Designing a nanobody against a Bacillaceae SCP2 domain

How can a binder grip a surface crowded with charge? On this SCP2 domain-containing protein from Bacillaceae, acidic loops flank strands that mix acidic, basic and hydrophobic side chains. Water already suits the charged groups, so a binder must compensate for any that it buries.

Target sequence: MLELLRVLVEEVNTRGHLASLLTNQLTVLLRSEEEEVILKIENGQLILNQNQEERVDVVISGKNPDLNKLVLGEIKLRTASKNNEIDLKSTMRASLLLESLFILAIPKQNQFIAG

Starting nanobody: QVQLQESGGGLVQAGGSLRLSCAASGSIGRIVYSGWYRQAPGKQRELLASINDGGKQSYADSVKDRFTISRDNAKNTVYLQINSLKPEDTAVYYCNSIIRDAGGGYDAYWGQGTQVTVSS

Predicted structure:
Amino acid sequence: MLELLRVLVEEVNTRGHLASLLTNQLTVLLRSEEEEVILKIENGQLILNQNQEERVDVVISGKNPDLNKLVLGEIKLRTASKNNEIDLKSTMRASLLLESLFILAIPKQNQFIAG
Amino acid sequence: QVQLQESGGGLVQAGGSLRLSCAASGSIGRIVYSGWYRQAPGKQRELLASINDGGKQSYADSVKDRFTISRDNAKNTVYLQINSLKPEDTAVYYCNSIIRDAGGGYDAYWGQGTQVTVSS
Repeated sequence: MLELLRVLVEEVNTRGHLASLLTNQLTVLLRSEEEEVILKIENGQLILNQNQEERVDVVISGKNPDLNKLVLGEIKLRTASKNNEIDLKSTMRASLLLESLFILAIPKQNQFIAG
Repeated sequence: QVQLQESGGGLVQAGGSLRLSCAASGSIGRIVYSGWYRQAPGKQRELLASINDGGKQSYADSVKDRFTISRDNAKNTVYLQINSLKPEDTAVYYCNSIIRDAGGGYDAYWGQGTQVTVSS
């Protein structure tokens, strides 16, 4: 999960192709049995933090393989939540934003699986 | 404001069992997740078990056969039953709860930790 999120952040921050999704602040906790990561939208950029105590707007929990698929855009956030593959605590607006972010951040033809 | 208080730690012989408790107090909103973590000296903190507001449990592979998480919603208390304890289970055990606030966000709260020491 963490390495895939690093790739996502680099793609989004360097390419700027999703700048319209980053206009408002958002703080997301992604939690699996192996990892906890904070993904943050701040000042038009994505930021990753680990092991921080802070208020979050969204909580996404699941098994590490399912969170990996989510970050790669292989499964849709709201569909995975509806199917109980992940657990999602979010507003509708934030969930739509994050679904678009995860689907569009990493171009499929240029994807690499980080280990 | 929410406070988490762990209890049930201590010194135990290898092969023994403990039940850790985490009681939430204060201005408690809706608890949406609770988790148990541990940190041994010189190691990173690791997630052991979690339970969500629907009762779905998740475990780290290293402990899934020996540890059981549960929650009593009426008491705002989360438990960790830790069985067949080994010296490598020696660590400070922390509880974490994520609570929905009045503004629609989620705040994470941590207890101060309880020491578990397993003698060989």

Every structure here, like every gain, loss or tie, is a computed estimate rather than a measurement. Numbering runs sequentially along each chain, not by an antibody scheme. Each trial edits the current lead, initially the starting nanobody.

Trial 1. Were the binder to carry G104→Y, how would it fare against the current lead? Prediction: far worse. In CDR3, G104 only grazes target R55, and with tyrosine there the model finds no reliable placement for the binder. The loop may need glycine's small size or flexibility.

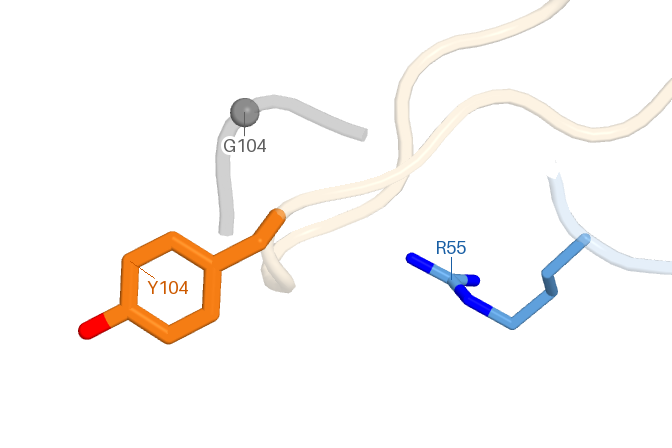
G104→Y near target R55, with the old side chain gray, the new one orange and target residues blue. Here and below, any dashes link polar atoms that lie close in one sampled model; the text follows the consensus of the predictions, so the two can differ.

Trial 2. Does S34→D improve or worsen binding? Prediction: it improves it greatly, and the variant becomes the current lead. Neither side chain at this CDR1 position holds a lasting target contact. Elsewhere, backbone hydrogen bonds appear from binder D61 to target E34 and from binder A108 to target E54, while binder D53 no longer crowds the like charge of target D87. The benefit may be indirect.

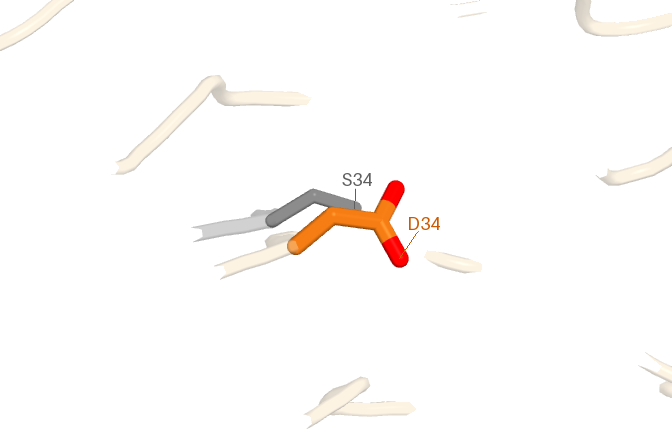
S34→D, with no target residue near enough to draw.

Trial 3. Would Y106→W be worth keeping? Prediction: no, binding declines steeply. Y106 in CDR3 forms a backbone hydrogen bond with target V56 and rests against target D57, V59 and K89. Tryptophan leaves the binding mode uncertain, perhaps because its larger ring does not fit.

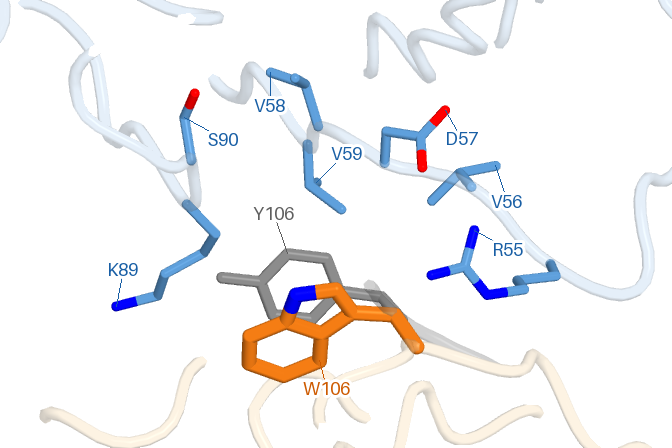
Y106→W overlaid on the earlier pose, with target V56, D57, V59 and K89.

Trial 4. Does the D107→N variant gain or lose affinity? Prediction: it gains, and the edit is carried forward. In CDR3, D107 only brushes target E54 and R55, whereas asparagine settles against R55. Binder D61 also gains a salt bridge to target K63. Shedding a negative charge beside an acidic loop plausibly helps.

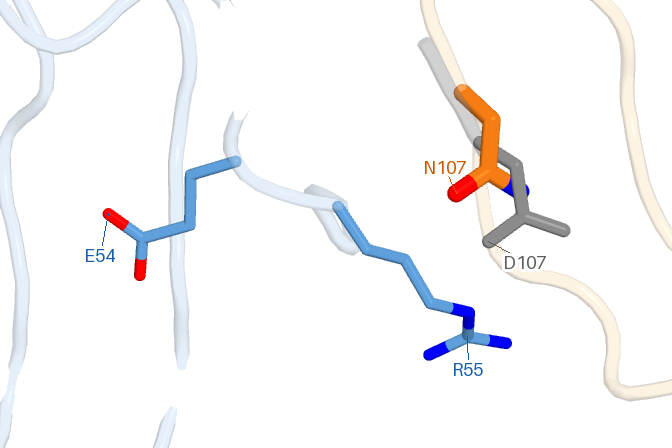
D107→N beside target E54 and R55.

Trial 5. Should N52→T be considered a downgrade? Prediction: yes, a large one. N52 in CDR2 hydrogen-bonds to target D87, while threonine merely leans on it. Binder Y33 also loses its own bond to that aspartate and its packing against target V59 and S61. The shorter, branched side chain seems to upset a shared polar network.

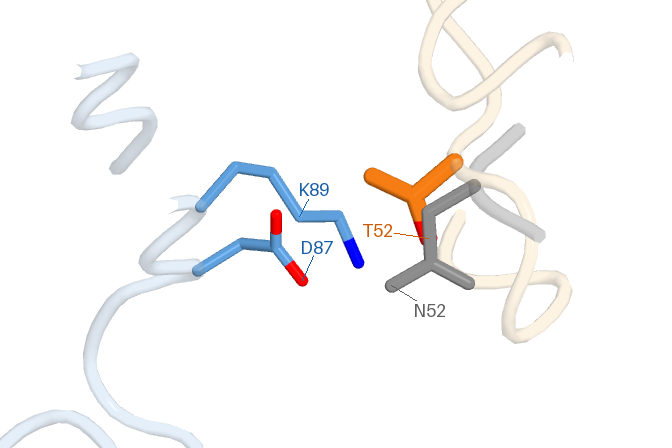
N52→T beside target D87 and K89.

Trial 6. Weaker or stronger: the binder with D53→N/G104→W? Prediction: much weaker. D53 in CDR2 forms a salt bridge with target K89, and G104 skims target R55 and D57. The variant has no dependable modelled complex. Lost charge or added bulk could be responsible, and this trial cannot separate them.

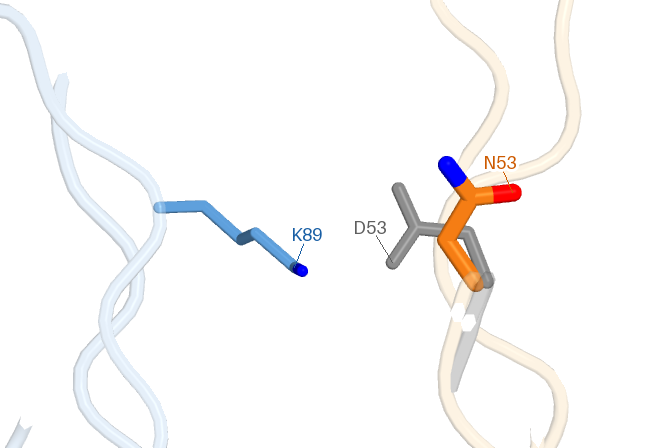
D53→N overlaid on the earlier pose, with target K89.

Trial 7. How would a binder carrying D53→G compare with the current lead? Prediction: far worse. Glycine removes the carboxylate that pairs with target K89, and no convincing arrangement emerges. This suggests that the salt bridge matters, although a looser CDR2 could contribute.

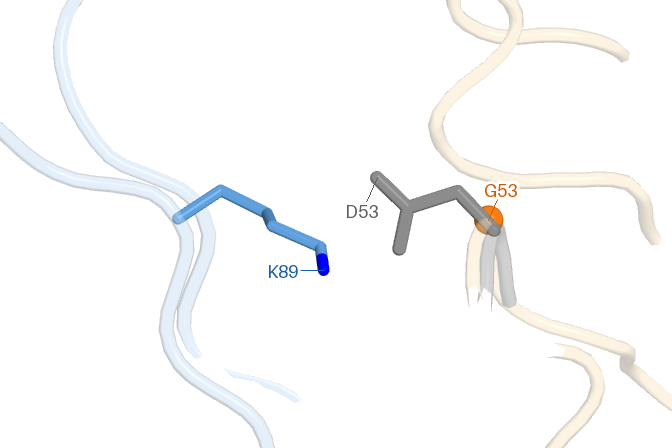
D53→G overlaid on the earlier pose, with target K89.

Trial 8. Does S50→R/S58→R help or harm binding? Prediction: it harms it. These CDR2 serines lightly touch target R31 and K63, respectively. Each arginine puts a positive charge beside another, and binder D61 loses its salt bridge to target K63. Local repulsion is a likely cause, even on a mostly acidic site, but neither edit can be blamed alone.

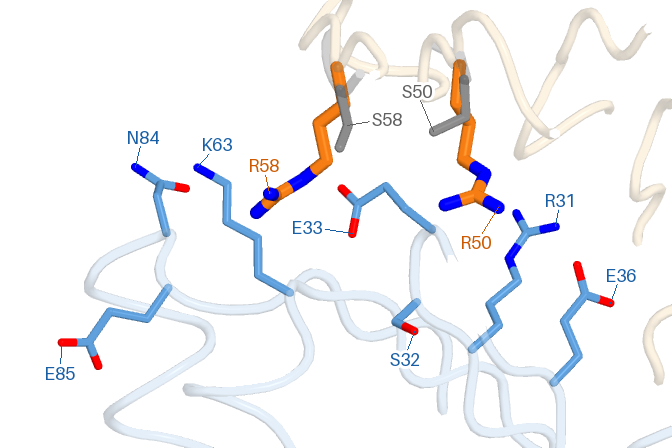
S50→R/S58→R among target residues including R31, E36 and K63.

Trial 9. If Y106→H were adopted, would it be worth keeping? Prediction: not especially, as binding barely changes. Histidine preserves the backbone bond to target V56 and the packing against target V59 and K89, and it hydrogen-bonds to the backbone of target D57. A single ring seems to fit where tryptophan's fused rings do not. The lead keeps tyrosine.

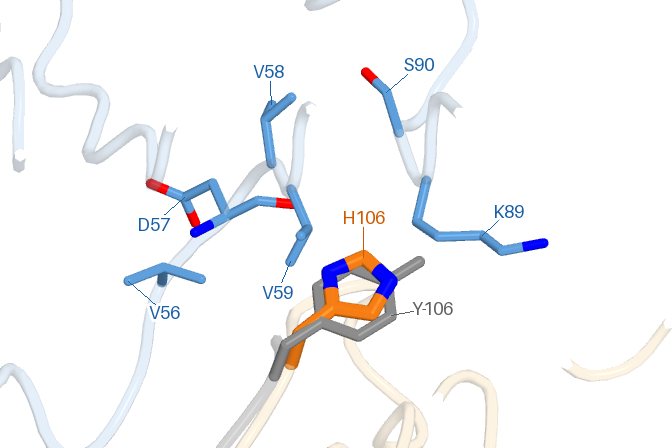
Y106→H with target V56, D57, V59 and K89.

Trial 10. Is affinity gained or lost with A108→H? Prediction: neither, so alanine stays. A108 in CDR3 scarcely reaches target Q52, while histidine lies against target E53. Binder S50 also gains a hydrogen bond to target R31. Extra contacts do not necessarily add up to an advantage.

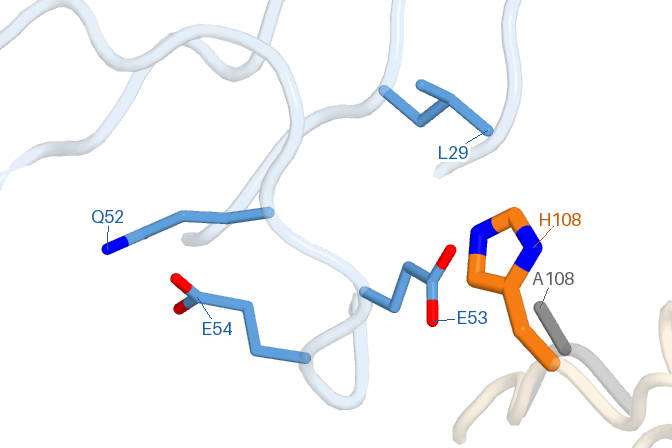
A108→H with target L29, Q52, E53 and E54.

Trial 11. Is D101→E a step down from the current lead? Prediction: yes, a steep one. D101 in CDR3 makes a salt bridge with target R55, but glutamate finds no stable partner. Since the charge is unchanged, side-chain length and geometry probably matter.

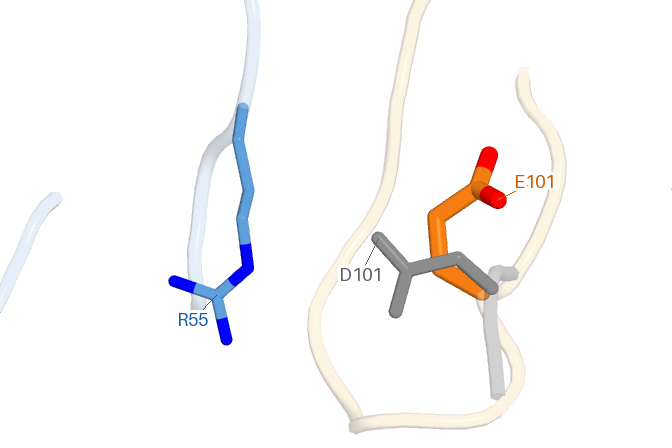
D101→E near target R55.

Trial 12. Is the binder weaker or stronger with Y33→Q/N107→Q? Prediction: weaker. Y33 in CDR1 spreads across target R31, V59, S61, D87 and K89, hydrogen-bonding to D87. Glutamine trades this for hydrogen bonds to target R31 and S61. Binder Q107 stays against target R55 and adds a bond to the backbone of target E53. Lost packing may outweigh the new bonds, but neither edit is tested alone.

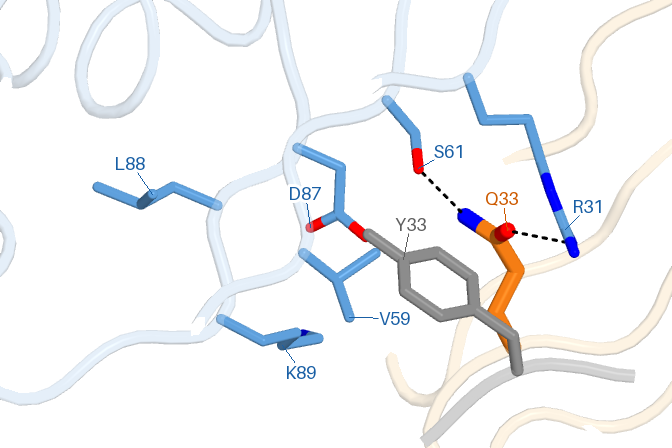
Y33→Q with target R31, V59, S61, D87 and K89.

Trial 13. Were the binder to carry G104→W alone, how would it fare? Prediction: far worse than the current lead. Where glycine hardly meets the target, tryptophan presses on target D57 and T91, and its backbone bonds to target R55. Binder Y59 and D61, however, lose their links to target K63. As with tyrosine, bulk here may distort the loop or shift the binder.

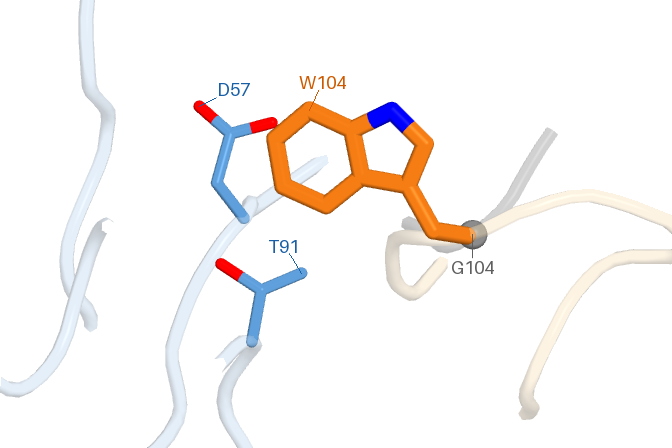
G104→W beside target D57 and T91.

Trial 14. Does Y33→L/A108→Q improve or worsen binding? Prediction: it improves it, and both edits join the lead. Of tyrosine's contacts, leucine retains only the packing against target R31. Glutamine replaces alanine's glancing contact with hydrogen bonds to target N51 and the backbone of target E53, plus a backbone pairing with target E54. A neutral amide plausibly suits this acidic loop, but the credit belongs to the pair of edits.

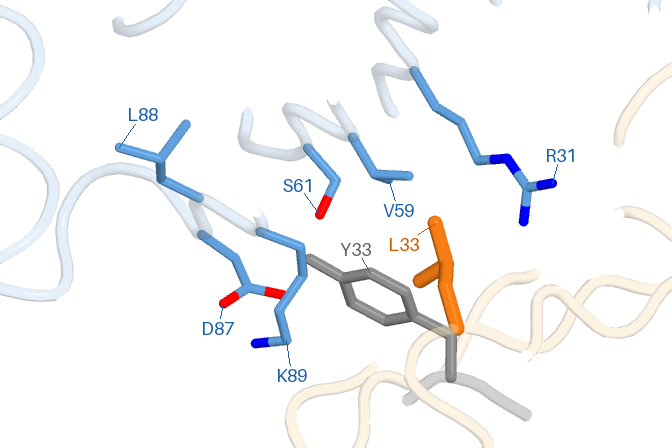
Y33→L with target R31, V59, S61, D87 and K89.

Trial 15. Would L33→H/G105→F be worth adopting? Prediction: no, binding falls sharply. In the lead, L33 rests on target R31, and G105 in CDR3 grazes target R55 and V56. The variant cannot be placed with confidence. A polar ring beside the arginine, a bulky replacement for glycine, or both could explain this.

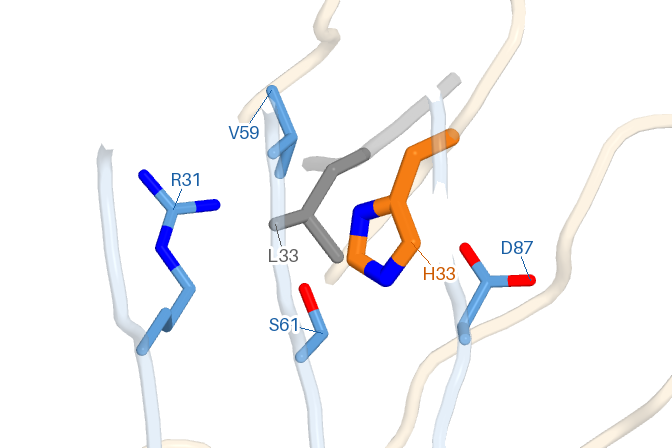
L33→H overlaid on the earlier pose, with target R31, V59, S61 and D87.

Trial 16. Does K56→M gain or lose affinity? Prediction: neither, affinity is about the same, and lysine stays. K56 in CDR2 hydrogen-bonds to the backbone of target N84, which methionine only brushes. That bond appears dispensable.

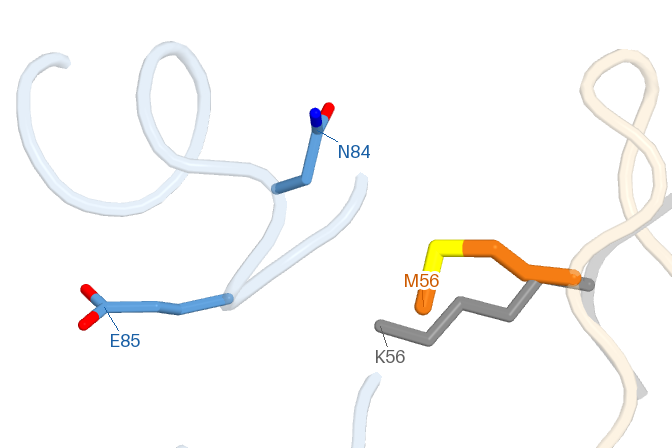
K56→M beside target N84 and E85.

Trial 17. Should R30→I count as a downgrade? Prediction: yes, a major one. Neither residue at this CDR1 position keeps a steady hold on the target. Packing shifts elsewhere, with binder Y37 no longer resting on target E36, but the contacts do not explain so large a loss.

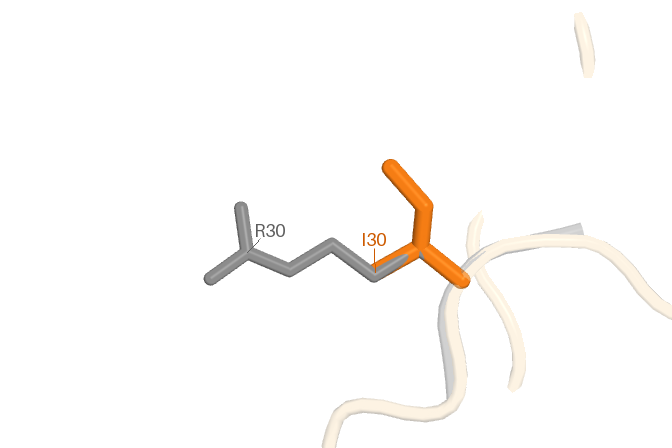
R30→I, with no target residue near enough to draw.

The best design overall comes from trial 14 and carries Y33→L/S34→D/D107→N/A108→Q. It is predicted to be far better than the start, with a confidently modelled interface.

Final sequence: QVQLQESGGGLVQAGGSLRLSCAASGSIGRIVLDGWYRQAPGKQRELLASINDGGKQSYADSVKDRFTISRDNAKNTVYLQINSLKPEDTAVYYCNSIIRDAGGGYNQYWGQGTQVTVSS

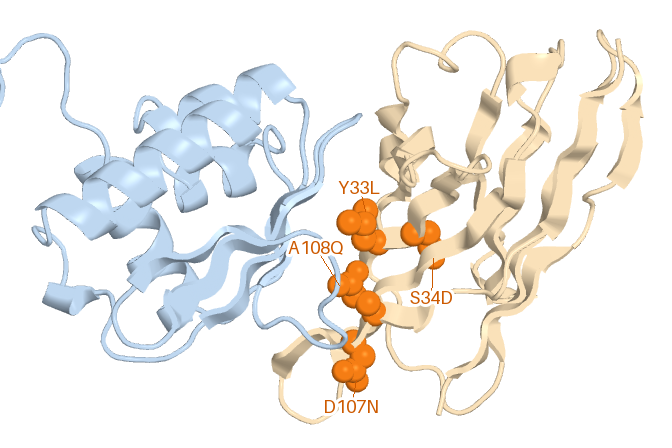
The final complex, with the target pale blue, the binder pale orange and side chains that differ from the start as orange spheres.

The predictions favor a binder that answers this target's charges locally. Binder aspartates 53 and 101 pair with target K89 and R55, and the amide of binder N52 bonds to target D87. Target R31 takes hydrogen bonds from the binder's uncharged Y37, S50 and N96. A single ring at binder position 106, tyrosine or histidine, covers target V59 and K89. Also favored in the binder are aspartate at 34, neutral asparagine at 107, and leucine at 33 together with glutamine at 108.

The predictions argue against large aromatics at binder position 104, tryptophan at 106, threonine at 52, and the pair of arginines at 50 and 58. They also discourage removing the side chain of binder D53, lengthening binder D101, or swapping binder R30 for isoleucine, even though that arginine has no lasting contact with the target.